User: The target is a 4'-phosphopantetheinyl transferase family protein from an unclassified Mesorhizobium.

Target sequence: MTKETADPNRIDLWYARLEDFTEEEQAACLRLSSPLERQRYEAFKSRDAGLQYLAGRGLVRTTLSRYRNIAPQDWRFLANRNERPFLDPELGVANLHFNLSHTRGLVACVVGAIEEIGVDVERRDRDAGLDELAPVVLAPVEKERFAKLPRDLQPEFFFAHWTLKEAYVKARGMGLSLPVQEICLDIASSPPTMSFAGAIDDDPARWRLWTLRPTVEHIVGVAAAPAGGQLSLNARQTRVINRD

Starting nanobody, numbered sequentially: EVQLLESGGGLVQPGGSLRLSCAASGRTSGLRATGWFRQAPGKGREFVATINITYGFTYYGDSVKGRFTISRDNSKNTAYLQMNSLRAEDTAVYYCAASDGWSPGGTDESSYDYWGQGTQVTVSS

Here is the predicted structure of the unmutated complex.
């Protein structure tokens, strides 16, 4: 089995359905987990929330091992100021970066040689609270389009914007300091593009965006800022515990 | 690691008010949302309210909308649940929850990564 290559012109999106996450695979994930990860897993009050956490951490560990000769249990992570995990520099692993997202029914991890990468996955069939959320998430032109849509199309429109904005925010590592209402998306273009309405200190032209719909219920946004040149995305379904 | 500590529960008469507090400590800089859930005896956990730190949005469960108000003091990393016009059916253990990966419209327990131990609210004459 050939290891995957962390190519600066390609990023890989790996996703796993939680309906496929067997009890045997859950036990394997616990065995791969650090003591801190096991402790946090056991602290969840919701079984579903705990399984999402376990599957997400398991997916990252098994997926990174496709790229380097490091066993899944031997990966070490630190958290930046936004509490998102990244590889411990003490491992000495160069040109390998990742970002993780999960929701009910799906976990996803984007991997590549690009440091500024982000992924967000959401269920696209929810409409709870969208009237309250749209004014604080959508740019003015996006809000106007949202309000004109038939009610049953509003969740899809909203989550297509939300997942890309969140993927961008995660890729930037800025968290609470980015005003997402100032990000303007053109999701009708292929690929999606963005511009800034306000004083975001960044160049939107350096970004590449993707929207994927891996299941009927899920939408995925991916954002990456390559150093230069073209960038492709490979999307792959996997199990959390692979047997390669 | 984030730790959540609820306070402010107790016994109150119908029509009365209580204010719950949820103090967050530890690595709180990455938190995106704080919410409240409640669990009555023999029932499942029910979404009550959420406040999004990143975008300032609040959202309420239908059974409490108009009666409960969630708010946050960012300088103290503390969220509050003001509960007015309390009814017998509000009797429950109230849990604070927090997330570093908040989802919009997140009424699902799986949207929250950290949980407090809970505080009892009893509405009885």
């Amino acid at each position: 089995m050939t290891k995957e290559t962390a190519d600066p012109n390609r990023i890989d999106l790996w996703y796993a359905r939680l309906e496929d996450f067997t009890e045997e695979e859950q036990a394997a994930c616990l065995r791969l987990s650090s003591p801190l990860e096991r402790q946090r897993y056991e602290a969840f009050k919701s079984r579903d929330a705990g399984l999402q956490y376990l599957a997400g951490r398991g997916l990252v560990r098994t997926t990174l091992s496709r790229y380097r000769n490091i066993a899944p249990q031997d990966w070490r992570f630190l958290a930046n100021r936004n509490e998102r995990p990244f590889l411990d520099p003490e491992l000495g692993v160069a040109n390998l970066h990742f970002n993780l997202s999960h929701t009910r029914g799906l976990v996803a991890c984007v991997v590549g040689a690009i440091e500024e990468i982000g992924v967000d996955v959401e269920r696209r069939d929810r409409d709870a609270g969208l009237d309250e959320l749209a004014p604080v998430v959508l740019a003015p032109v996006e809000k106007e389009r949202f309000a004109k849509l038939p009610r049953d199309l509003q969740p899809e429109f909203f989550f297509a914007h939300w997942t890309l904005k969140e993927a961008y925010v995660k890729a930037r590592g800025m968290g609470l300091s980015l005003p997402v209402q100032e990000i303007c998306l053109d999701i009708a273009s292929s690929p999606p593009t963005m511009s800034f309405a306000g004083a975001i200190d960044d160049d939107p032209a350096r970004w590449r965006l993707w929207t994927l719909r891996p299941t009927v219920e899920h939408i995925v946004g991916v954002a990456a800022a390559p150093a230069g040149g073209q960038l492709s995305l490979n999307a792959r379904q996997t199990r959390v515990i692979n047997r390669d | 690691e984030v730790q959540l500590l609820e306070s402010g529960g107790g016994l109150v008469q119908p029509g009365g008010s209580l204010r719950l507090s949820c103090a967050a400590s530890g690595r709180t800089s990455g938190l995106r949302a704080t919410g409240w859930f409640r669990q009555a005896p023999g029932k499942g956990r029910e979404f009550v309210a959420t406040i999004n730190i990143t975008y300032g949005f609040t959202y309420y469960g239908d059974s409490v909308k108009g009666r409960f108000t969630i708010s946050r003091d960012n300088s103290k990393n503390t969220a509050y649940l003001q509960m007015n016009s309390l009814r017998a059916e509000d009797t429950a253990v109230y849990y604070c929850a927090a997330s570093d990966g908040w989802s919009p419209g997140g009424t699902d327990e799986s949207s929250y990564d950290y949980w407090g131990q809970g505080t009892q609210v009893t509405v009885s004459s």

Advisor: Every structure and every effect on binding here comes from computational prediction, not measurement.

User: What does Y55R+D100Y+D113K do?

Advisor: It is predicted to bind more weakly. Originally, Tyr55 in CDR2 hydrogen-bonds to target Glu166, while in CDR3 Asp100 pairs with target Arg40 and Asp113 rests on target Phe44. The variant has no reliable pose, so the cause is unclear.

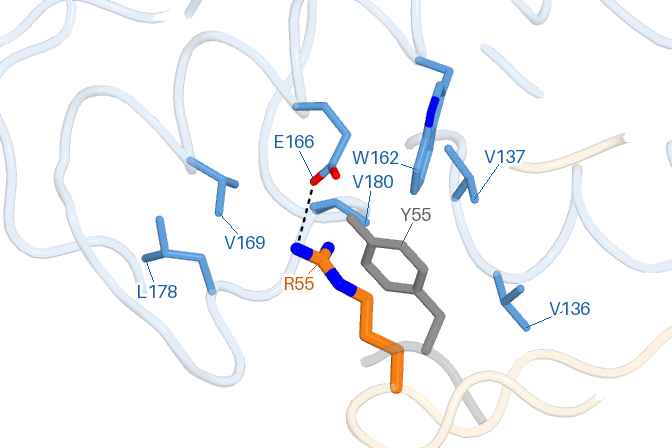
Y55R near target Trp162, Glu166 and Val180, with the old side chain gray, the new one orange and target residues blue. These views use one predicted model apiece and draw its polar contacts as dashes; the text follows the consensus of the predictions, so the two can differ.

User: What about W102Y, in CDR3?

Advisor: This is predicted to destabilize the complex greatly, leaving its geometry uncertain. Trp102 lies against target Leu133 and Trp162, a hydrophobic patch that the smaller, more polar tyrosine probably covers poorly.

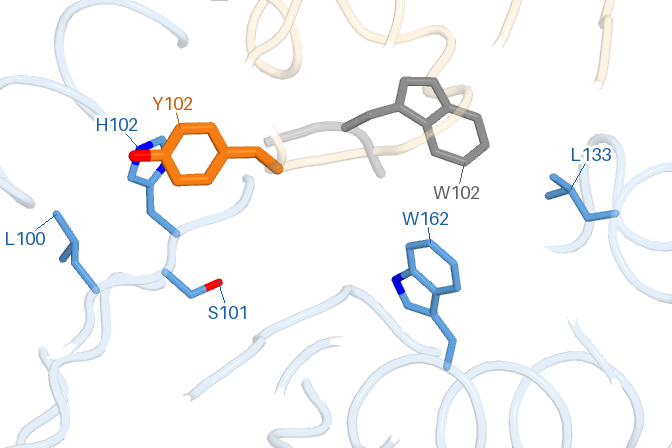
W102Y, overlaid on the earlier pose, near target Leu133 and Trp162.

User: And G30D+R32H+P104L?

Advisor: It is predicted to bind much more weakly, with no trustworthy pose. In CDR1, Gly30 only grazes the target, but Arg32 pairs with target Glu166, which mostly neutral histidine would do poorly. CDR3's Pro104 nestles against target Leu133, Phe158 and Trp162. Any of the edits could be responsible.

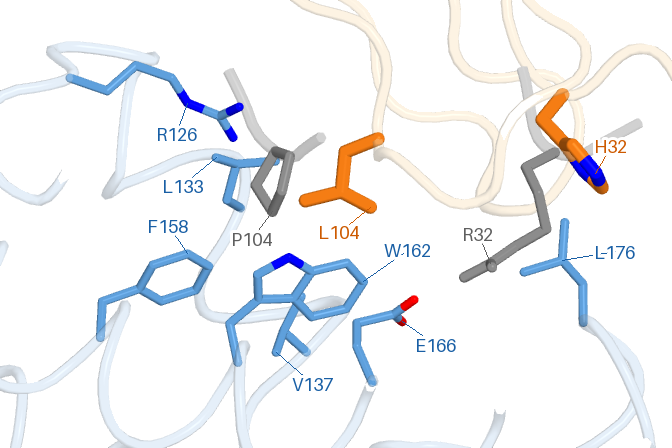
P104L and R32H near target Leu133, Phe158, Trp162 and Glu166.

User: How does Y59Q fare, in CDR2?

Advisor: It is predicted to bind more tightly and becomes the working design. Tyr59 lay over target Ala128, Gly129 and Glu132; Gln59 hydrogen-bonds to the Ala128 backbone and touches Leu133. A flexible amide may suit that exposed backbone better. In CDR1, Arg27 gains a salt bridge to target Glu83, while Arg32 loses its own.

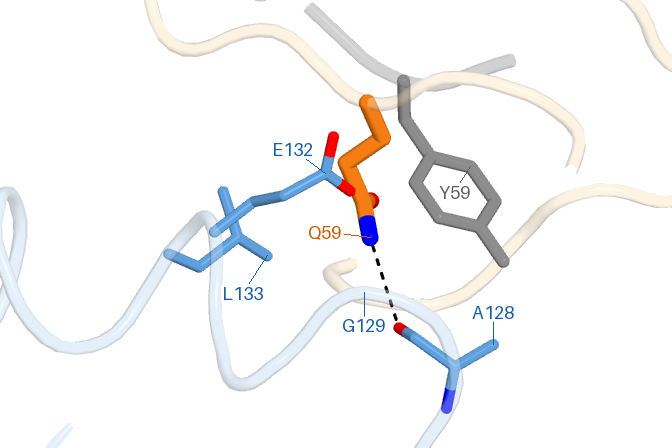
Y59Q beside target Ala128, Gly129, Glu132 and Leu133.

User: What happens with F57Y, also in CDR2?

Advisor: The edit is predicted to destabilize the complex severely. Phe57 sits among target Val136, Val137, Trp162 and Val180. The pose shifts, and Tyr57 lies against target Glu132, Leu133 and Val136 instead, perhaps because its hydroxyl finds no partner in the greasy site.

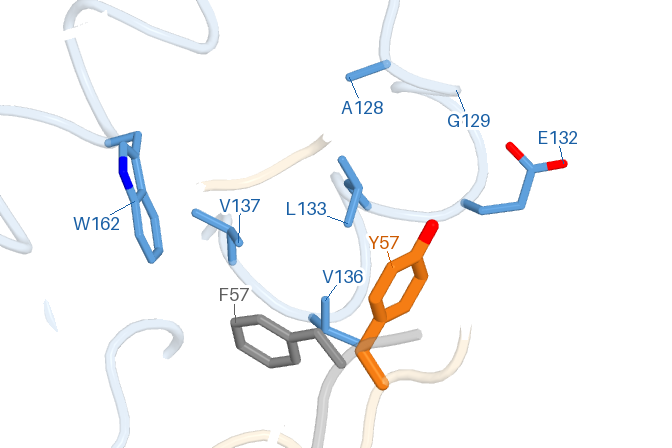
F57Y among target Glu132, Leu133, Val136, Val137 and Trp162.

User: And F57Y+Q59Y+D100R?

Advisor: This is predicted to bind more weakly. In a shifted pose, Tyr57 again leaves the hydrophobic site, and restoring Tyr59 removes the backbone hydrogen bond. Arg100 pairs with target Glu83, where Asp100 paired with Arg40.

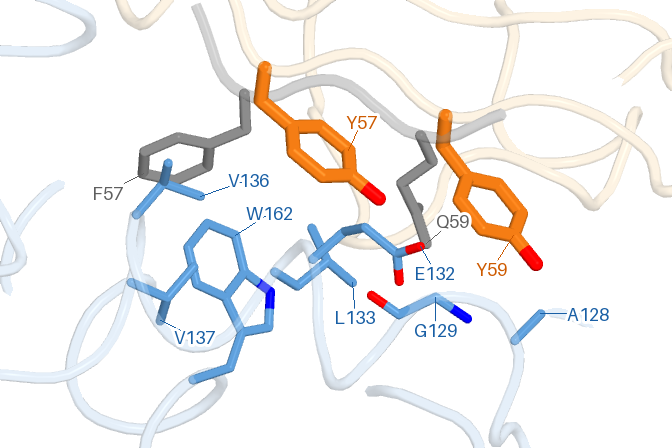
F57Y and Q59Y near target Ala128, Glu132, Leu133 and Val136.

User: What does W102F do?

Advisor: It is predicted to destabilize the complex. Phe102 loses tryptophan's contacts with target Leu133 and Trp162 and merely brushes Lys170. Phenylalanine has no hydroxyl, so the larger ring itself seems to matter.

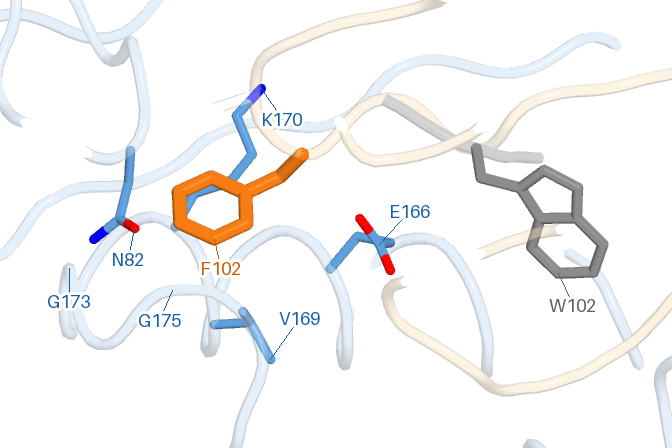
W102F, with the old binder overlaid on the new pose, near target Glu166, Val169 and Lys170.

User: And S103T, next door?

Advisor: The variant is predicted to bind more weakly. Ser103 hydrogen-bonds to target Glu122, whereas Thr103 only rests against Glu122 and Arg126. The added methyl may turn the hydroxyl away.

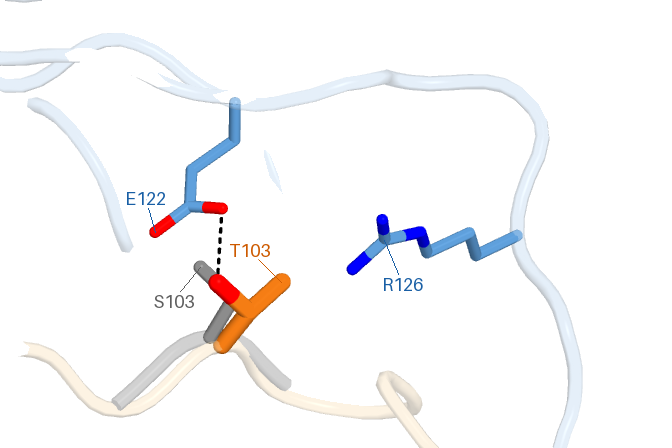
S103T beside target Glu122 and Arg126.

User: How about Y55L+D100R+S110D?

Advisor: Together they are predicted to destabilize the complex. The pose moves, and Leu55 touches target Val137 and Trp162 but cannot hydrogen-bond to Glu166. Arg100 reaches target Glu83, yet sits near the similarly charged Arg40. In CDR3, Asp110 trades serine's bond to target Arg104 for one to Gln52, close to the acidic Asp48.

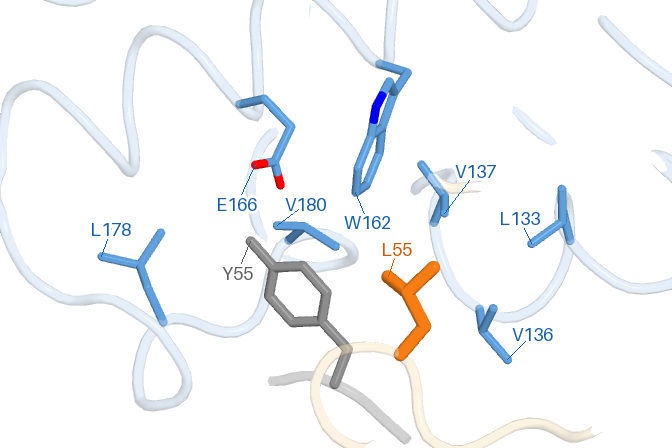
Y55L near target Val137, Trp162 and Glu166.

User: And just Y55L+S110D?

Advisor: That pair is predicted to bind far more weakly. Tyr55's bond to target Glu166 and Ser110's to target Arg104 are both at stake, but no dependable pose shows what replaces them.

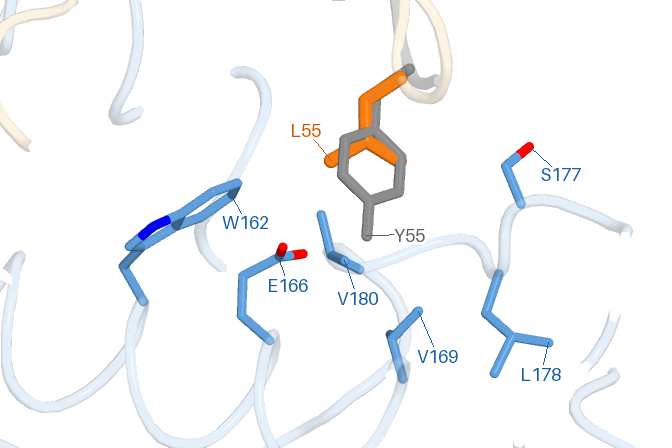
Y55L, overlaid on the earlier pose, near target Trp162, Glu166 and Val180.

User: What about F57Y+G101K+S110D?

Advisor: This combination is predicted to stabilize the complex and becomes the working design. CDR3's Gly101 had no steady contact; Lys101 forms salt bridges with target Asp120 and Glu122 and hydrogen-bonds to target Ser101 and the Val121 backbone. Tyr57 now stays in the hydrophobic site, bonding to the target's Val136 backbone, and Asp110 pairs with target Arg104. Tyr55 loses its bond to target Glu166. Lysine in an acidic site is a plausible driver, but no variant isolates it.

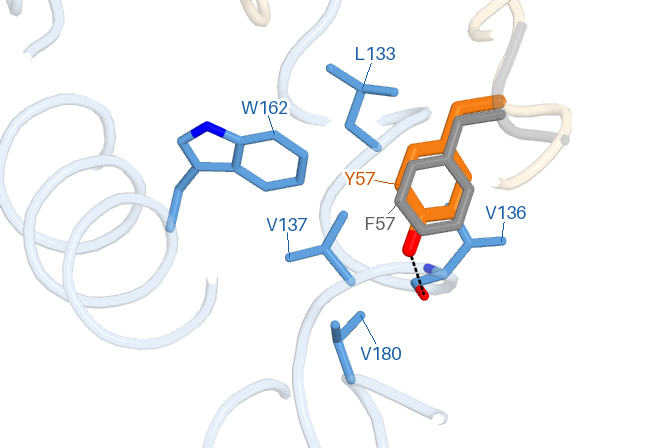
F57Y among target Leu133, Val136, Val137 and Trp162.

User: And D100R+G106A, both in CDR3?

Advisor: The result is predicted to bind more tightly, so both edits carry forward. Arg100 gives up the salt bridge to target Arg40 and only skims Glu83, while Ala106, like glycine before it, grazes target Arg126. These contacts don't explain the gain.

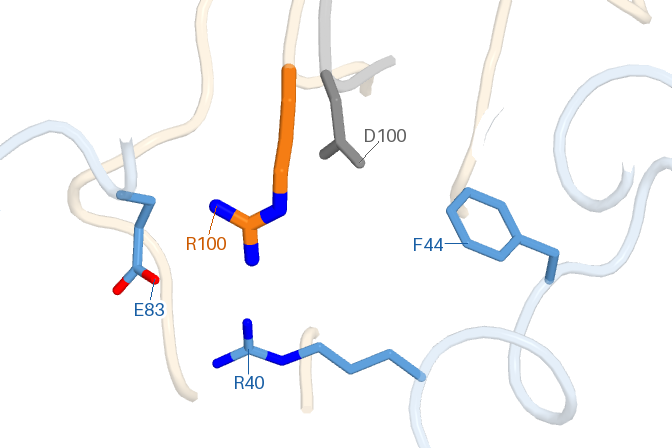
D100R near target Arg40, Phe44 and Glu83.

User: What does G30Y+Y55K do?

Advisor: Predicted binding is essentially unchanged, and the working design stays. Tyr30 adds packing against target Glu83, but Lys55 loses tyrosine's contact with target Ser177 and its bond to the Leu178 backbone, and only brushes Val180. Gains and losses may cancel.

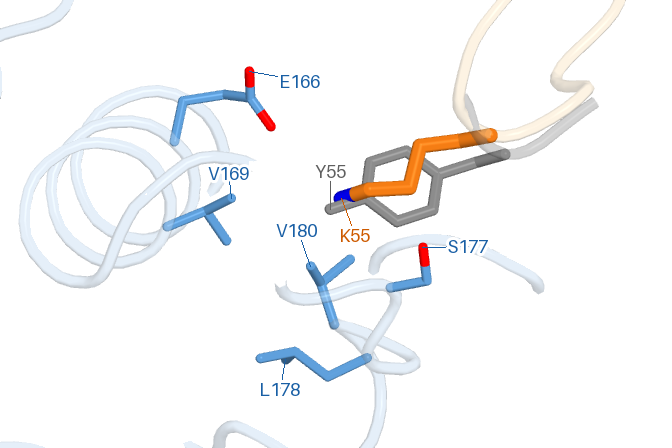
Y55K near target Ser177, Leu178 and Val180.

User: And W102L+P104K+G105E, all in CDR3?

Advisor: These are predicted to destabilize the complex sharply, and no credible pose emerges. Trp102 and Pro104 both cover target Leu133 and Trp162, while Gly105 skims target Arg126 to Ala128. Shrinking one hydrophobic residue and charging the other probably suits that patch badly.

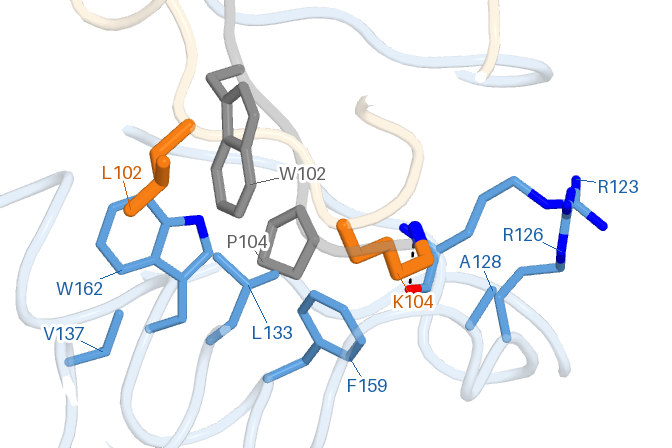
P104K and W102L near target Leu133, Phe159 and Trp162.

User: How does Y55L+D108E+Y112K fare?

Advisor: It is predicted to bind more tightly and becomes the working design. Leu55 settles against target Trp162, leaving Ser177 and Val180, and Tyr57 moves to hydrogen-bond with the target backbone at Ala128 and Gly129. In CDR3, Glu108 merely touches target Arg104, losing aspartate's salt bridges to Arg104 and Arg126, and position 112 stays peripheral. The CDR2 rearrangement may help, though credit cannot be assigned.

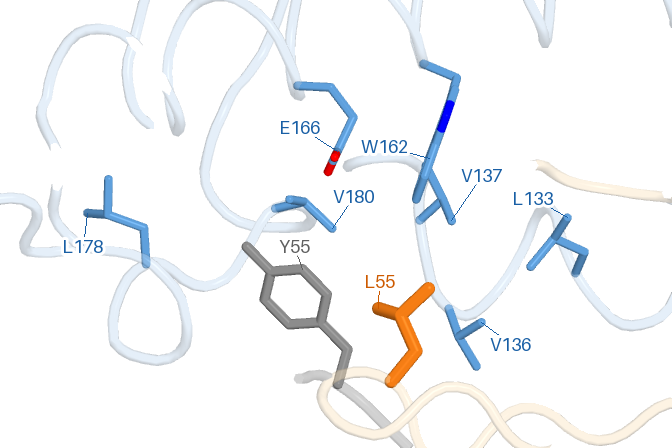
Y55L near target Val136, Trp162 and Val180.

User: What about R27N+P104D+K112Q?

Advisor: This variant is predicted to bind much more weakly, and its pose is unresolved. Arg27's salt bridge to target Glu83 needs a positive charge, while Lys112 contributes little contact. Aspartate in place of Pro104 would put a charge against target Leu133, Phe158, Phe159 and Trp162, which is probably costly.

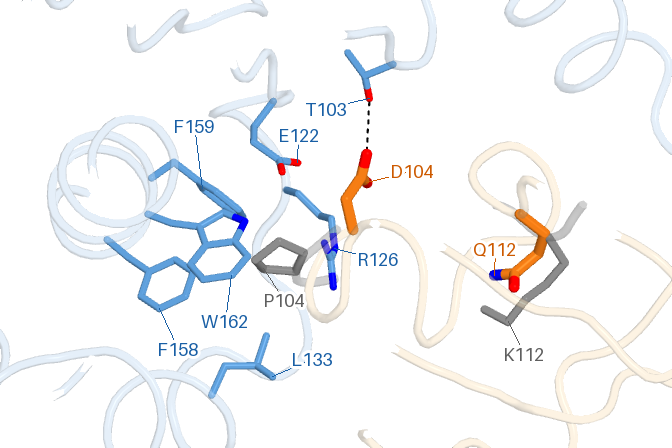
P104D and K112Q, with target Leu133, Phe158, Phe159 and Trp162 drawn.

User: And G30I+P104N+D113N?

Advisor: They are predicted to destabilize the complex greatly, again without a reliable pose. Gly30 hardly meets the target, and Asp113 bonds to target Arg40 through its backbone, which asparagine retains. That makes losing Pro104 the likeliest cause, although it is never changed alone.

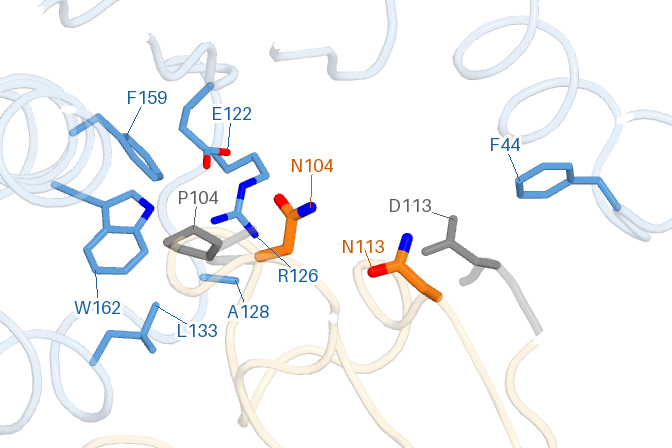
P104N and D113N, with target Phe44, Leu133, Phe159 and Trp162 drawn.

User: Which design is best overall?

Advisor: The one carrying Y55L+F57Y+Y59Q+D100R+G101K+G106A+D108E+S110D+Y112K. It is predicted to bind far more tightly than the start, with a confidently modelled interface.

Final sequence: EVQLLESGGGLVQPGGSLRLSCAASGRTSGLRATGWFRQAPGKGREFVATINITLGYTQYGDSVKGRFTISRDNSKNTAYLQMNSLRAEDTAVYYCAASRKWSPGATEEDSKDYWGQGTQVTVSS

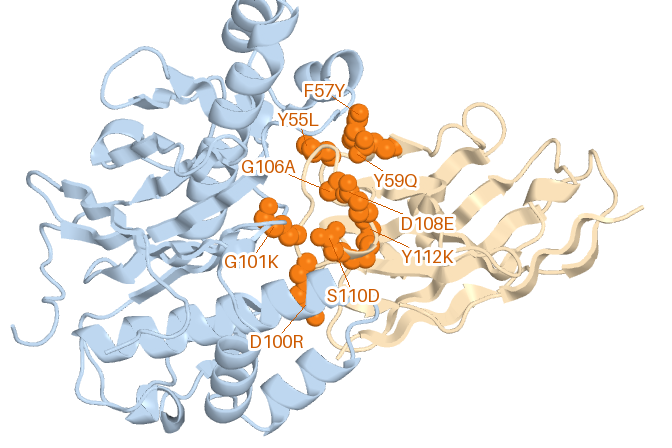
The final complex, with the target pale blue, the binder pale orange and side chains that differ from the start as orange spheres.

User: What does this target want from a binder?

Advisor: The predictions favor hydrophobic cover for target Leu133, Phe158, Phe159 and Trp162, supplied by the binder's Trp102 and Pro104, with Leu55 alongside. Next to that patch, they favor Lys101 reaching target Asp120 and Glu122, and a small hydroxyl, Ser103, bonding to Glu122.

Around this core, the best design sets Arg27 against target Glu83, Arg32 against target Glu166 and Asp110 against target Arg104. CDR2 appears to benefit from hydrogen bonds to the target backbone near Ala128, first through Gln59 and later through Tyr57.

The predictions argue against smaller rings at binder position 102, threonine at 103 and probably any replacement of Pro104. F57Y, Y55L, D100R and S110D each appear in both favored and disfavored variants, so they are best judged together with the edits that accompany them.